# Side-chain changes at a nanobody interface with a Salinigranum tautomerase family protein

The target was a tautomerase family protein from Salinigranum.

Target sequence: MPHLRFETTATPHDRRAFTEWVTERFAEIMETGTSHVGVSLRIRDGRDLALGRAGPDEDVALVDADVRAGRTDEQRRELAVSIVERLADRWGLPEENVYLVYTEHDGRDFHLVEGALASWDETEADTGATRREE

Starting nanobody, numbered sequentially along the chain: QVQLQESGGGLVQAGGSLRLSCAASGSIVLVFRFDWDRQAPGKQRELVATIRYAGITKYADSVKGRFTISRDNAKNTVYLQMNSLKPEDTAVYYCNAEVSRRSRPSEDYWGQGTQVTVSS

Backbone model:
């Protein structure tokens, strides 16, 4: 049910391994299945992506994480630190140049062909169908 | 560098309780995972319980229902509440932690261990 969107000036060769890792790591930390996790990665020209703290020749990453409301601050923190560490280890980004923002949404705002995910748990994630919450 | 310090071990009668603590100190971003392991004389070290930063726990079958792992993320400290202790629980208990640090990959650290002895 989440969308995890990555934009970076780094130019890695292991992109599929990264998107798969993000999917599995999200599922583990958030205690959910993998089938509804969306991950996108966009490689940007250095002129098209900026972070105020980063020097003109430093690589940066901006990460937007659209997630279902109801997870804990600790779950969000653990995932965020995991992602920062992965980007630094695998792609050499300075840790300070990774900026991740969460946006929480009601489950009913997430849609797959099976329906809206208004009331979600791991069992319902396997089917992709949920009841609308009041 | 990161150090783990266990405390709370000792001698207790069967049926009694003990609470172990382990504090991580040093340059820490967060502790991803704490484990409690134990090793009895002549036996291999075994995992007793694990807890992630997010609070997800797992237990060895031999301690389920009797032991409870918890953590205080503000103090980088893990606890093991051990109830209904049996002589079979006698071992050295070790704290292990997967620690995130600045500008380095996460790494596992071990404490020195604390003795727990359960008498009949």
């Amino acid at each position: 049910m989440p969308h995890l969107r990555f934009e970076t000036t780094a130019t890695p060769h292991d992109r599929r391994a990264f998107t798969e890792w993000v999917t599995e790591r999200f599922a583990e930390i958030m205690e959910t299945g993998t089938s509804h996790v969306g991950v996108s990665l966009r490689i940007r020209d250095g002129r098209d992506l900026a972070l105020g703290r980063a020097g003109p020749d430093e690589d940066v990453a901006l990460v937007d994480a659209d997630v279902r409301a109801g997870r804990t601050d600790e779950q969000r923190r653990e995932l965020a630190v995991s992602i920062v560490e992965r980007l630094a280890d695998r792609w050499g980004l300075p840790e300070e140049n990774v900026y991740l923002v969460y946006t929480e949404h009601d489950g009913r705002d997430f849609h797959l062909v099976e329906g809206a995910l208004a009331s979600w748990d791991e069992t319902e994630a396997d089917t992709g169908a949920t009841r609308r919450e009041e | 560098q990161v150090q783990l310090q266990e405390s709370g071990g000792g001698l207790v009668q069967a049926g009694g309780s003990l609470r172990l603590s382990c504090a991580a100190s040093g340059s820490i971003v967060l502790v991803f995972r704490f484990d409690w392991d134990r090793q009895a004389p002549g036996k291999q070290r075994e995992l007793v319980a694990t807890i992630r930063y997010a609070g997800i726990t797992k237990y060895a079958d031999s301690v389920k229902g009797r032991f409870t792992i918890s953590r205080d993320n503000a103090k980088n400290t893990v606890y093991l509440q051990m109830n209904s202790l049996k002589p079979e629980d006698t071992a050295v208990y070790y704290c292990n932690a997967e620690v995130s640090r600045r500008s380095r990959p996460s790494e596992d650290y071990w404490g020195q261990g604390t003795q727990v002895t359960v008498s009949s």

All structures and changes in binding described here were predicted, not measured.

## The salt bridges of CDR2 and CDR3

The first design combined Arg52Lys and Arg102Lys. In the starting binder, Arg52 of CDR2 formed a salt bridge with target Glu78 while lying near the like charge of target Arg25, and Arg102 of CDR3 paired with target Glu95. The predicted interface after these changes was less stable, so the starting sequence remained the parent, the best design so far and the basis for the next.

Lys52 paired with target Glu28 instead and was still close to Arg25, while Lys102 only grazed Glu95. Lysine keeps the charge of arginine but has less reach and fewer hydrogen-bond donors, which may explain why neither original pairing survived.

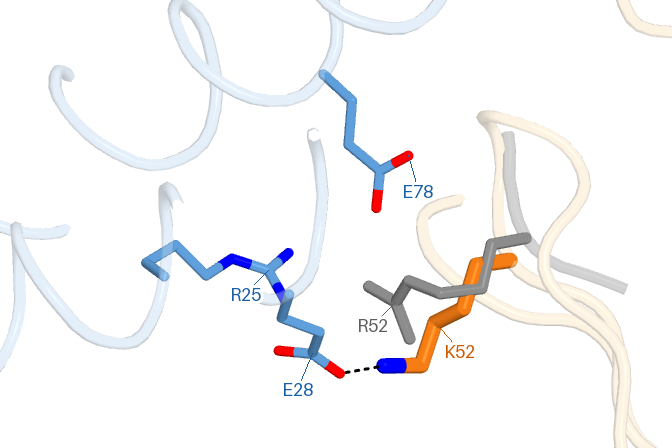
Arg52Lys beside target Arg25, Glu28 and Glu78, with the old side chain in gray, the new one in orange and target residues in blue. These views use one predicted model apiece and draw its polar contacts as dashes; a bond that most other predictions lack is treated as absent in the text.

## The contacts around target Val81, Glu85 and Glu95

The next design carried Leu30Val, Arg52Gly and Ser100Thr. Binder Leu30 of CDR1 had rested against target Val81, Arg52 had paired with target Glu78, and Ser100 of CDR3 had hydrogen-bonded to target Glu85. Judged against the parent, the modelled hold on the target was far looser. The binder could not be placed reliably, so no new contacts could be assigned. Glycine cannot form a salt bridge and valine has less reach than leucine, but the cost of each change was not separated.

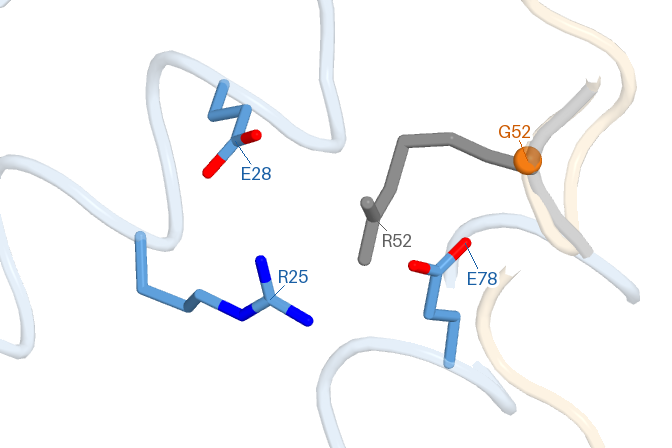
Arg52Gly laid onto the parent's pose, with target Arg25, Glu28 and Glu78.

Leu30Ile was then paired with Ser106Glu. Leu30 had touched target Val81, and Ser106 of CDR3 had made both backbone and side-chain hydrogen bonds with target Glu85. The computed affinity trailed that of the parent by a wide margin, and no dependable binding geometry emerged. A carboxylate beside Glu85 would probably be repelled, although the altered branching at binder position 30 may also have contributed.

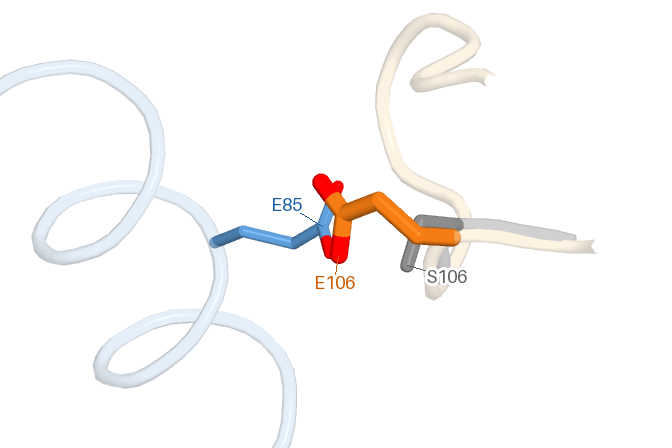
Ser106Glu superimposed on the parent's pose, beside target Glu85.

Ser103Asn changed a single CDR3 residue, one that had formed a backbone hydrogen bond with target Glu95. With this change, affinity was expected to stay about the same, and the parent was kept. Asn103 made the same bond, consistent with a main-chain contact that depended little on the side chain.

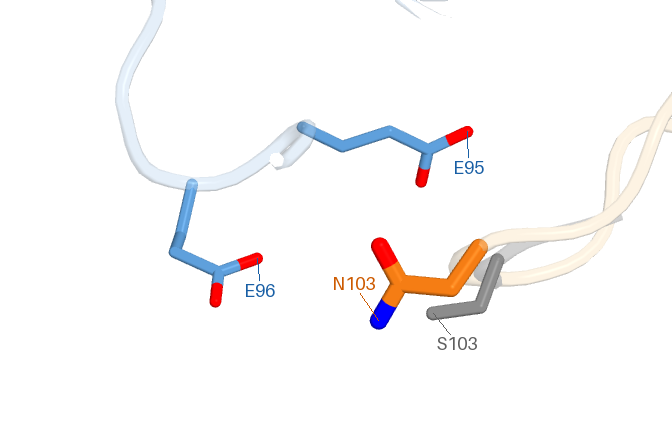
Ser103Asn with target Glu95 and Glu96.

Phe32Val and Ser103Tyr came next. Phe32 of CDR1 had lain across the helical target residues Glu78, Val81, Ser82 and Glu85, while Ser103 had supplied the backbone bond to target Glu95. This variant was predicted to bind much worse, and its position on the target was uncertain. Valine probably could not span successive helical turns as the aromatic ring had, though a penalty from the bulky tyrosine could not be excluded.

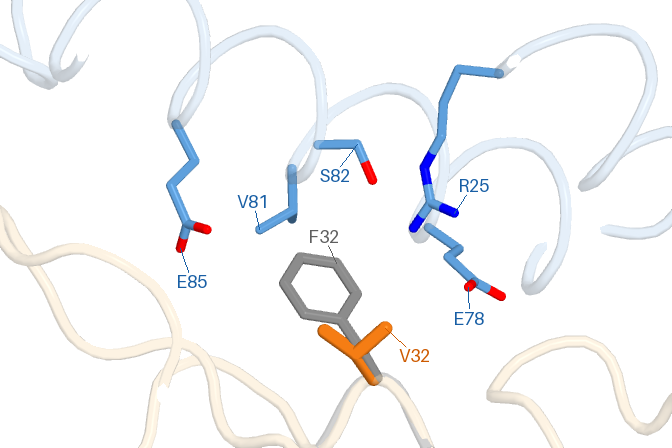
Phe32Val laid onto the parent's pose, with target Arg25, Glu78, Val81, Ser82 and Glu85.

Ser103Pro and Ser106Phe replaced the serines bonded to target Glu95 and Glu85, respectively. The modelled interface was far less stable, with no trustworthy arrangement of the two chains. Proline restricts the backbone and lacks an amide hydrogen, and phenylalanine needs much more room than serine, so either could have displaced CDR3 from the glutamates.

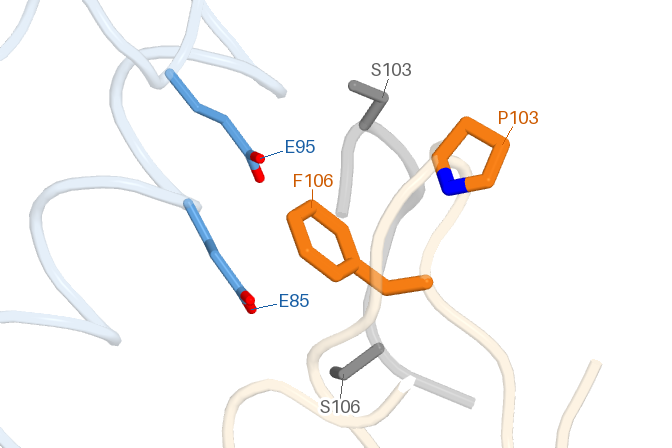
Ser106Phe and Ser103Pro with target Glu85 and Glu95.

Another design combined Leu30Ile, Phe32Leu and Ser106Pro. The two CDR1 residues had shared target Val81, with Phe32 extending from Glu78 to Glu85 along the helix, and Ser106 had bonded to Glu85. Relative to the parent, the predicted grip was much looser, and the contacts could not be resolved. Both CDR1 changes preserved hydrophobicity, so shape may have mattered there, but proline alone could have disrupted the backbone bond at position 106.

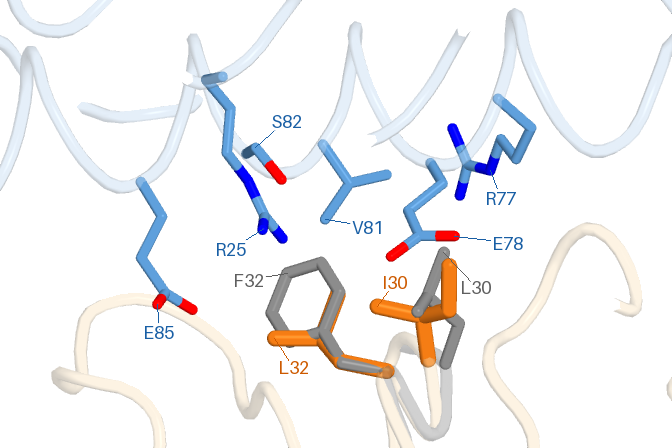
Phe32Leu and Leu30Ile overlaid on the parent's pose, near target Glu78, Val81, Ser82 and Glu85.

Arg101Ser, Arg102Trp and Ser103Pro altered consecutive CDR3 residues. Arg101 had only brushed target Glu85 and Glu95, whereas Arg102 and Ser103 had held Glu95 through a salt bridge and a backbone bond. The expected affinity fell far short of the parent's, and no clear bound position was found. Removing two positive charges beside an acidic surface was a plausible cause, perhaps compounded by a stiffer loop.

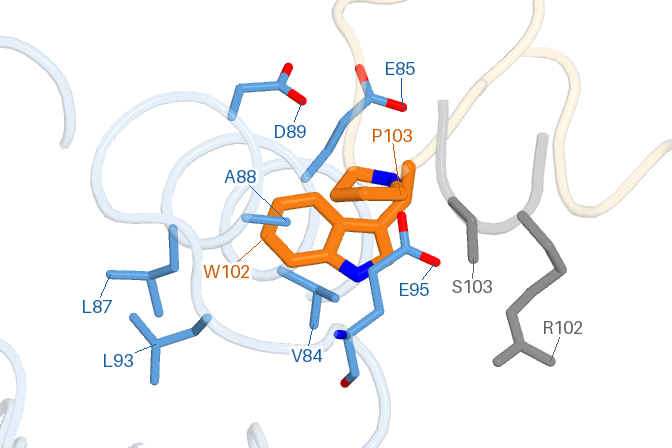
Arg102Trp and Ser103Pro laid onto the parent's pose, with target residues including Glu85, Asp89 and Glu95.

## CDR2 and the helical patch around target Arg77

Tyr53Arg was introduced with Ser103Gly. Tyr53 of CDR2 had lain against target Glu74, Arg77 and Glu78, and Ser103 had made its backbone bond to target Glu95. With this pair, affinity was predicted to drop sharply, and the complex could not be modelled with confidence. Despite the nearby glutamates, arginine may have suited this patch poorly, since it gave up the aromatic ring and brought a positive charge toward Arg77. The effect of the glycine was not isolated.

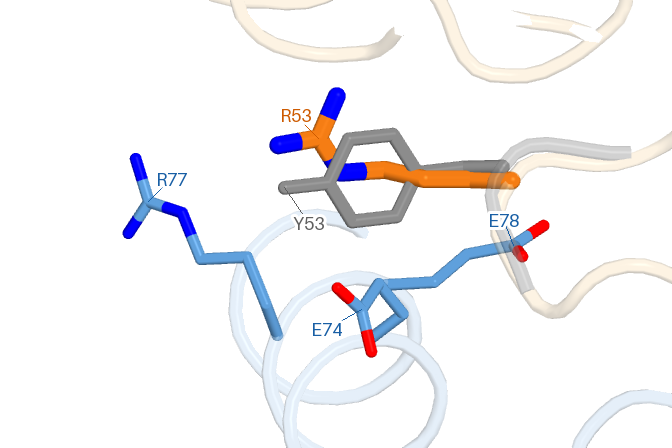
Tyr53Arg superimposed on the parent's pose, with target Glu74, Arg77 and Glu78.

Tyr53Phe was combined with Thr57Tyr. Tyr53 had covered the same helical patch, whereas Thr57, also in CDR2, had made no consistent contact with the target. This variant bound better in the prediction and became the parent. Phe53 retained the contacts with target Glu74, Arg77 and Glu78, and Tyr57 reached target Arg132. The ring at position 53 thus appeared sufficient without its hydroxyl, probably by lying on the nonpolar stems of these charged residues. The gain could have come from either change.

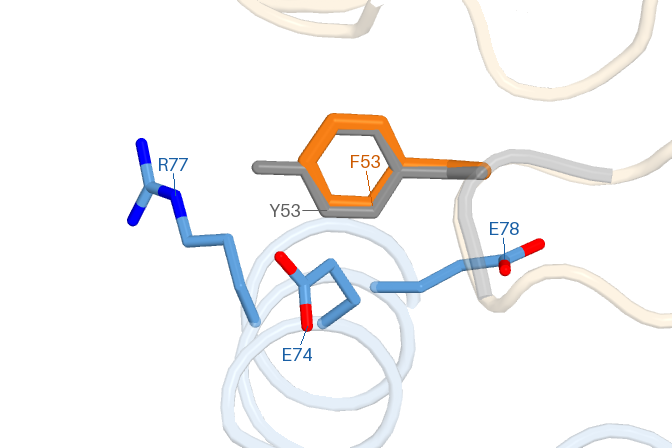
Tyr53Phe with target Glu74, Arg77 and Glu78.

## CDR1 against the target helix

On this parent, Phe32Pro replaced the ring that had lain along the target helix around Val81 and Ser82. The computed interface was far less stable, and the binder had no reliable placement. As a lone change, this showed that position 32 was itself sensitive. Loss of the broad aromatic surface would also fit the valine and leucine designs, although proline may additionally have distorted CDR1.

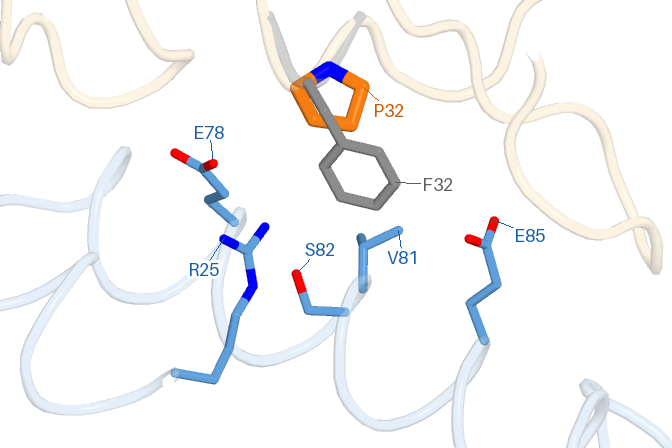
Phe32Pro laid onto the parent's pose, with target Arg25, Glu78, Val81, Ser82 and Glu85.

Leu30Tyr changed the other CDR1 residue in contact with target Val81. Judged against the parent, the predicted hold was far looser, and no new contacts could be established. The larger, more polar tyrosine probably fitted poorly where leucine had met valine, suggesting that the site favored a particular nonpolar shape.

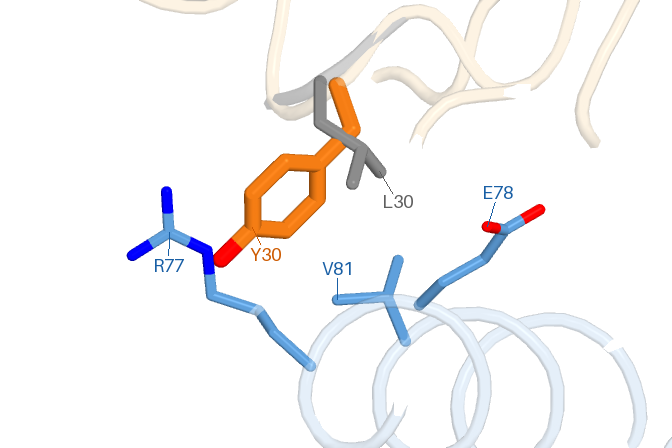
Leu30Tyr with target Arg77, Glu78 and Val81.

Leu30Thr, Phe32Ser and Tyr57Phe were then made together. Leu30 and Phe32 had covered the helix around target Val81, and Tyr57 had touched target Arg132. The modelled affinity lagged far behind the parent's, with no credible bound geometry. Two small polar residues probably removed much of the hydrophobic packing of CDR1, while the effect at position 57 remained unknown.

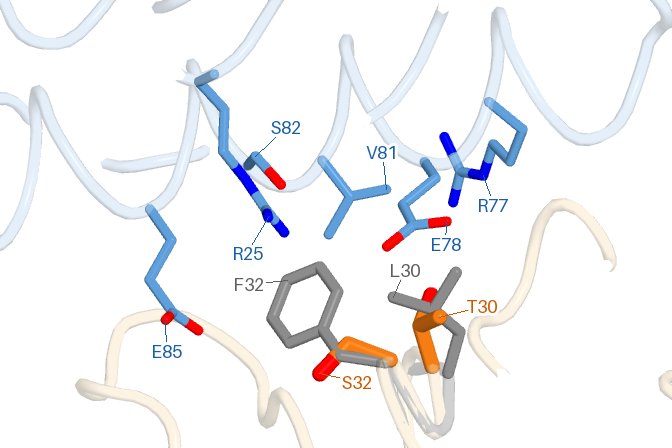
Phe32Ser and Leu30Thr overlaid on the parent's pose, near target Glu78, Val81, Ser82 and Glu85.

## CDR3 around target Glu85

Ser100Phe replaced the serine that had hydrogen-bonded to target Glu85. With this change, affinity was expected to increase, and the design became the parent. Phe100 lay against target Val81 and Glu85. The ring probably extended the nonpolar contact that binder Leu30 and Phe32 made around Val81, outweighing a hydrogen bond for which water could compete.

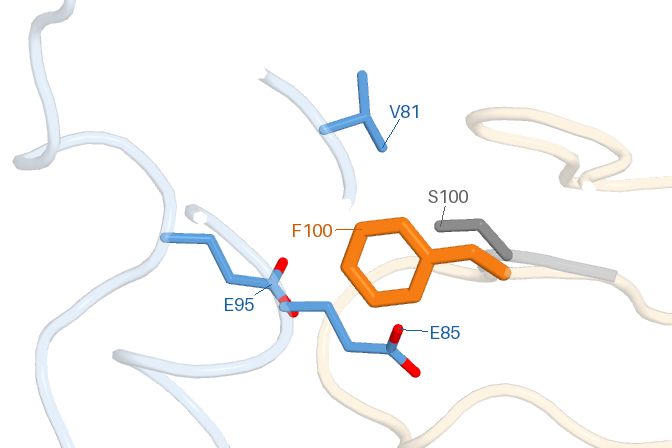
Ser100Phe with target Val81, Glu85 and Glu95.

Tyr57Thr, Ser103Gly and Ser106Ala followed. Tyr57 had rested on target Arg132, Ser103 had made a backbone bond to target Glu95, and Ser106 had held target Glu85 through both backbone and side chain. The variant was predicted to bind better than the parent and replaced it.

The restored Thr57 had no persistent target contact. Gly103 and Ala106 kept their backbone bonds, and Ala106 packed against Glu85 in place of the hydroxyl bond. Small side chains may have let CDR3 settle closely on the target, but no single change could be credited. The Arg132 contact was apparently dispensable in this combination.

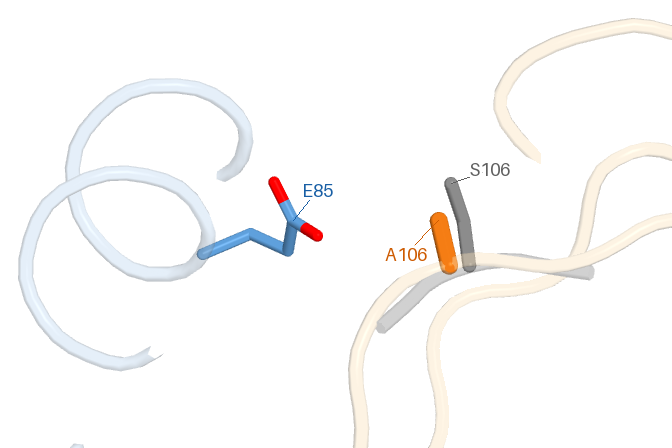
Ser106Ala beside target Glu85.

## The interface as a whole

This last design was the best overall, differing from the start by Tyr53Phe, Ser100Phe, Ser103Gly and Ser106Ala. Its predicted binding was far better than that of the starting nanobody, and its interface was modelled with confidence.

Final nanobody: QVQLQESGGGLVQAGGSLRLSCAASGSIVLVFRFDWDRQAPGKQRELVATIRFAGITKYADSVKGRFTISRDNAKNTVYLQMNSLKPEDTAVYYCNAEVFRRGRPAEDYWGQGTQVTVSS

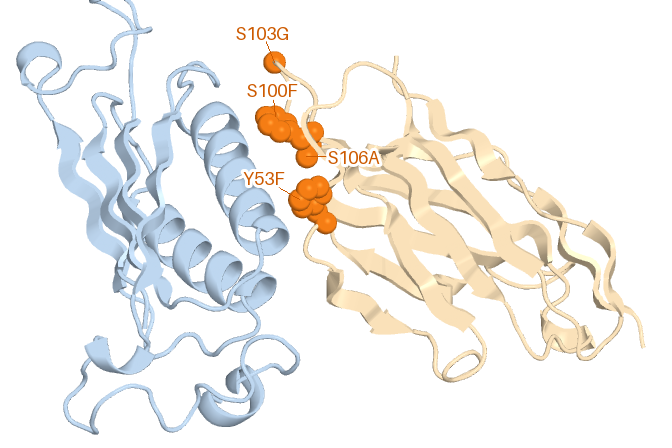
The final complex, with the target in pale blue, the binder in pale orange and the side chains that differ from the start as orange spheres.

The predictions favored a binder that covered the target helix from Glu74 to Glu85 with nonpolar side chains: leucine at position 30 and phenylalanines at 32 and 100 around target Val81, and an aromatic ring at 53. Arginines supplied the salt bridges, from binder position 52 to target Glu78 and from 102 to target Glu95 and Glu96. Positions 103 and 106 bonded through the backbone and were well served by glycine and alanine. Binder Ala54 (against target Gln75 and Glu78), Ile56 (against Ile29 and Glu31) and Pro105 (against Asp89) completed the interface but were never varied.

The clearest changes to avoid were tyrosine at 30 and proline at 32, each disfavored on its own. The predictions also went against other replacements at those two positions, loss of either bridging arginine, arginine at 53, proline or tyrosine at 103, and acidic, bulky or proline residues at 106, although these were seen only alongside other changes.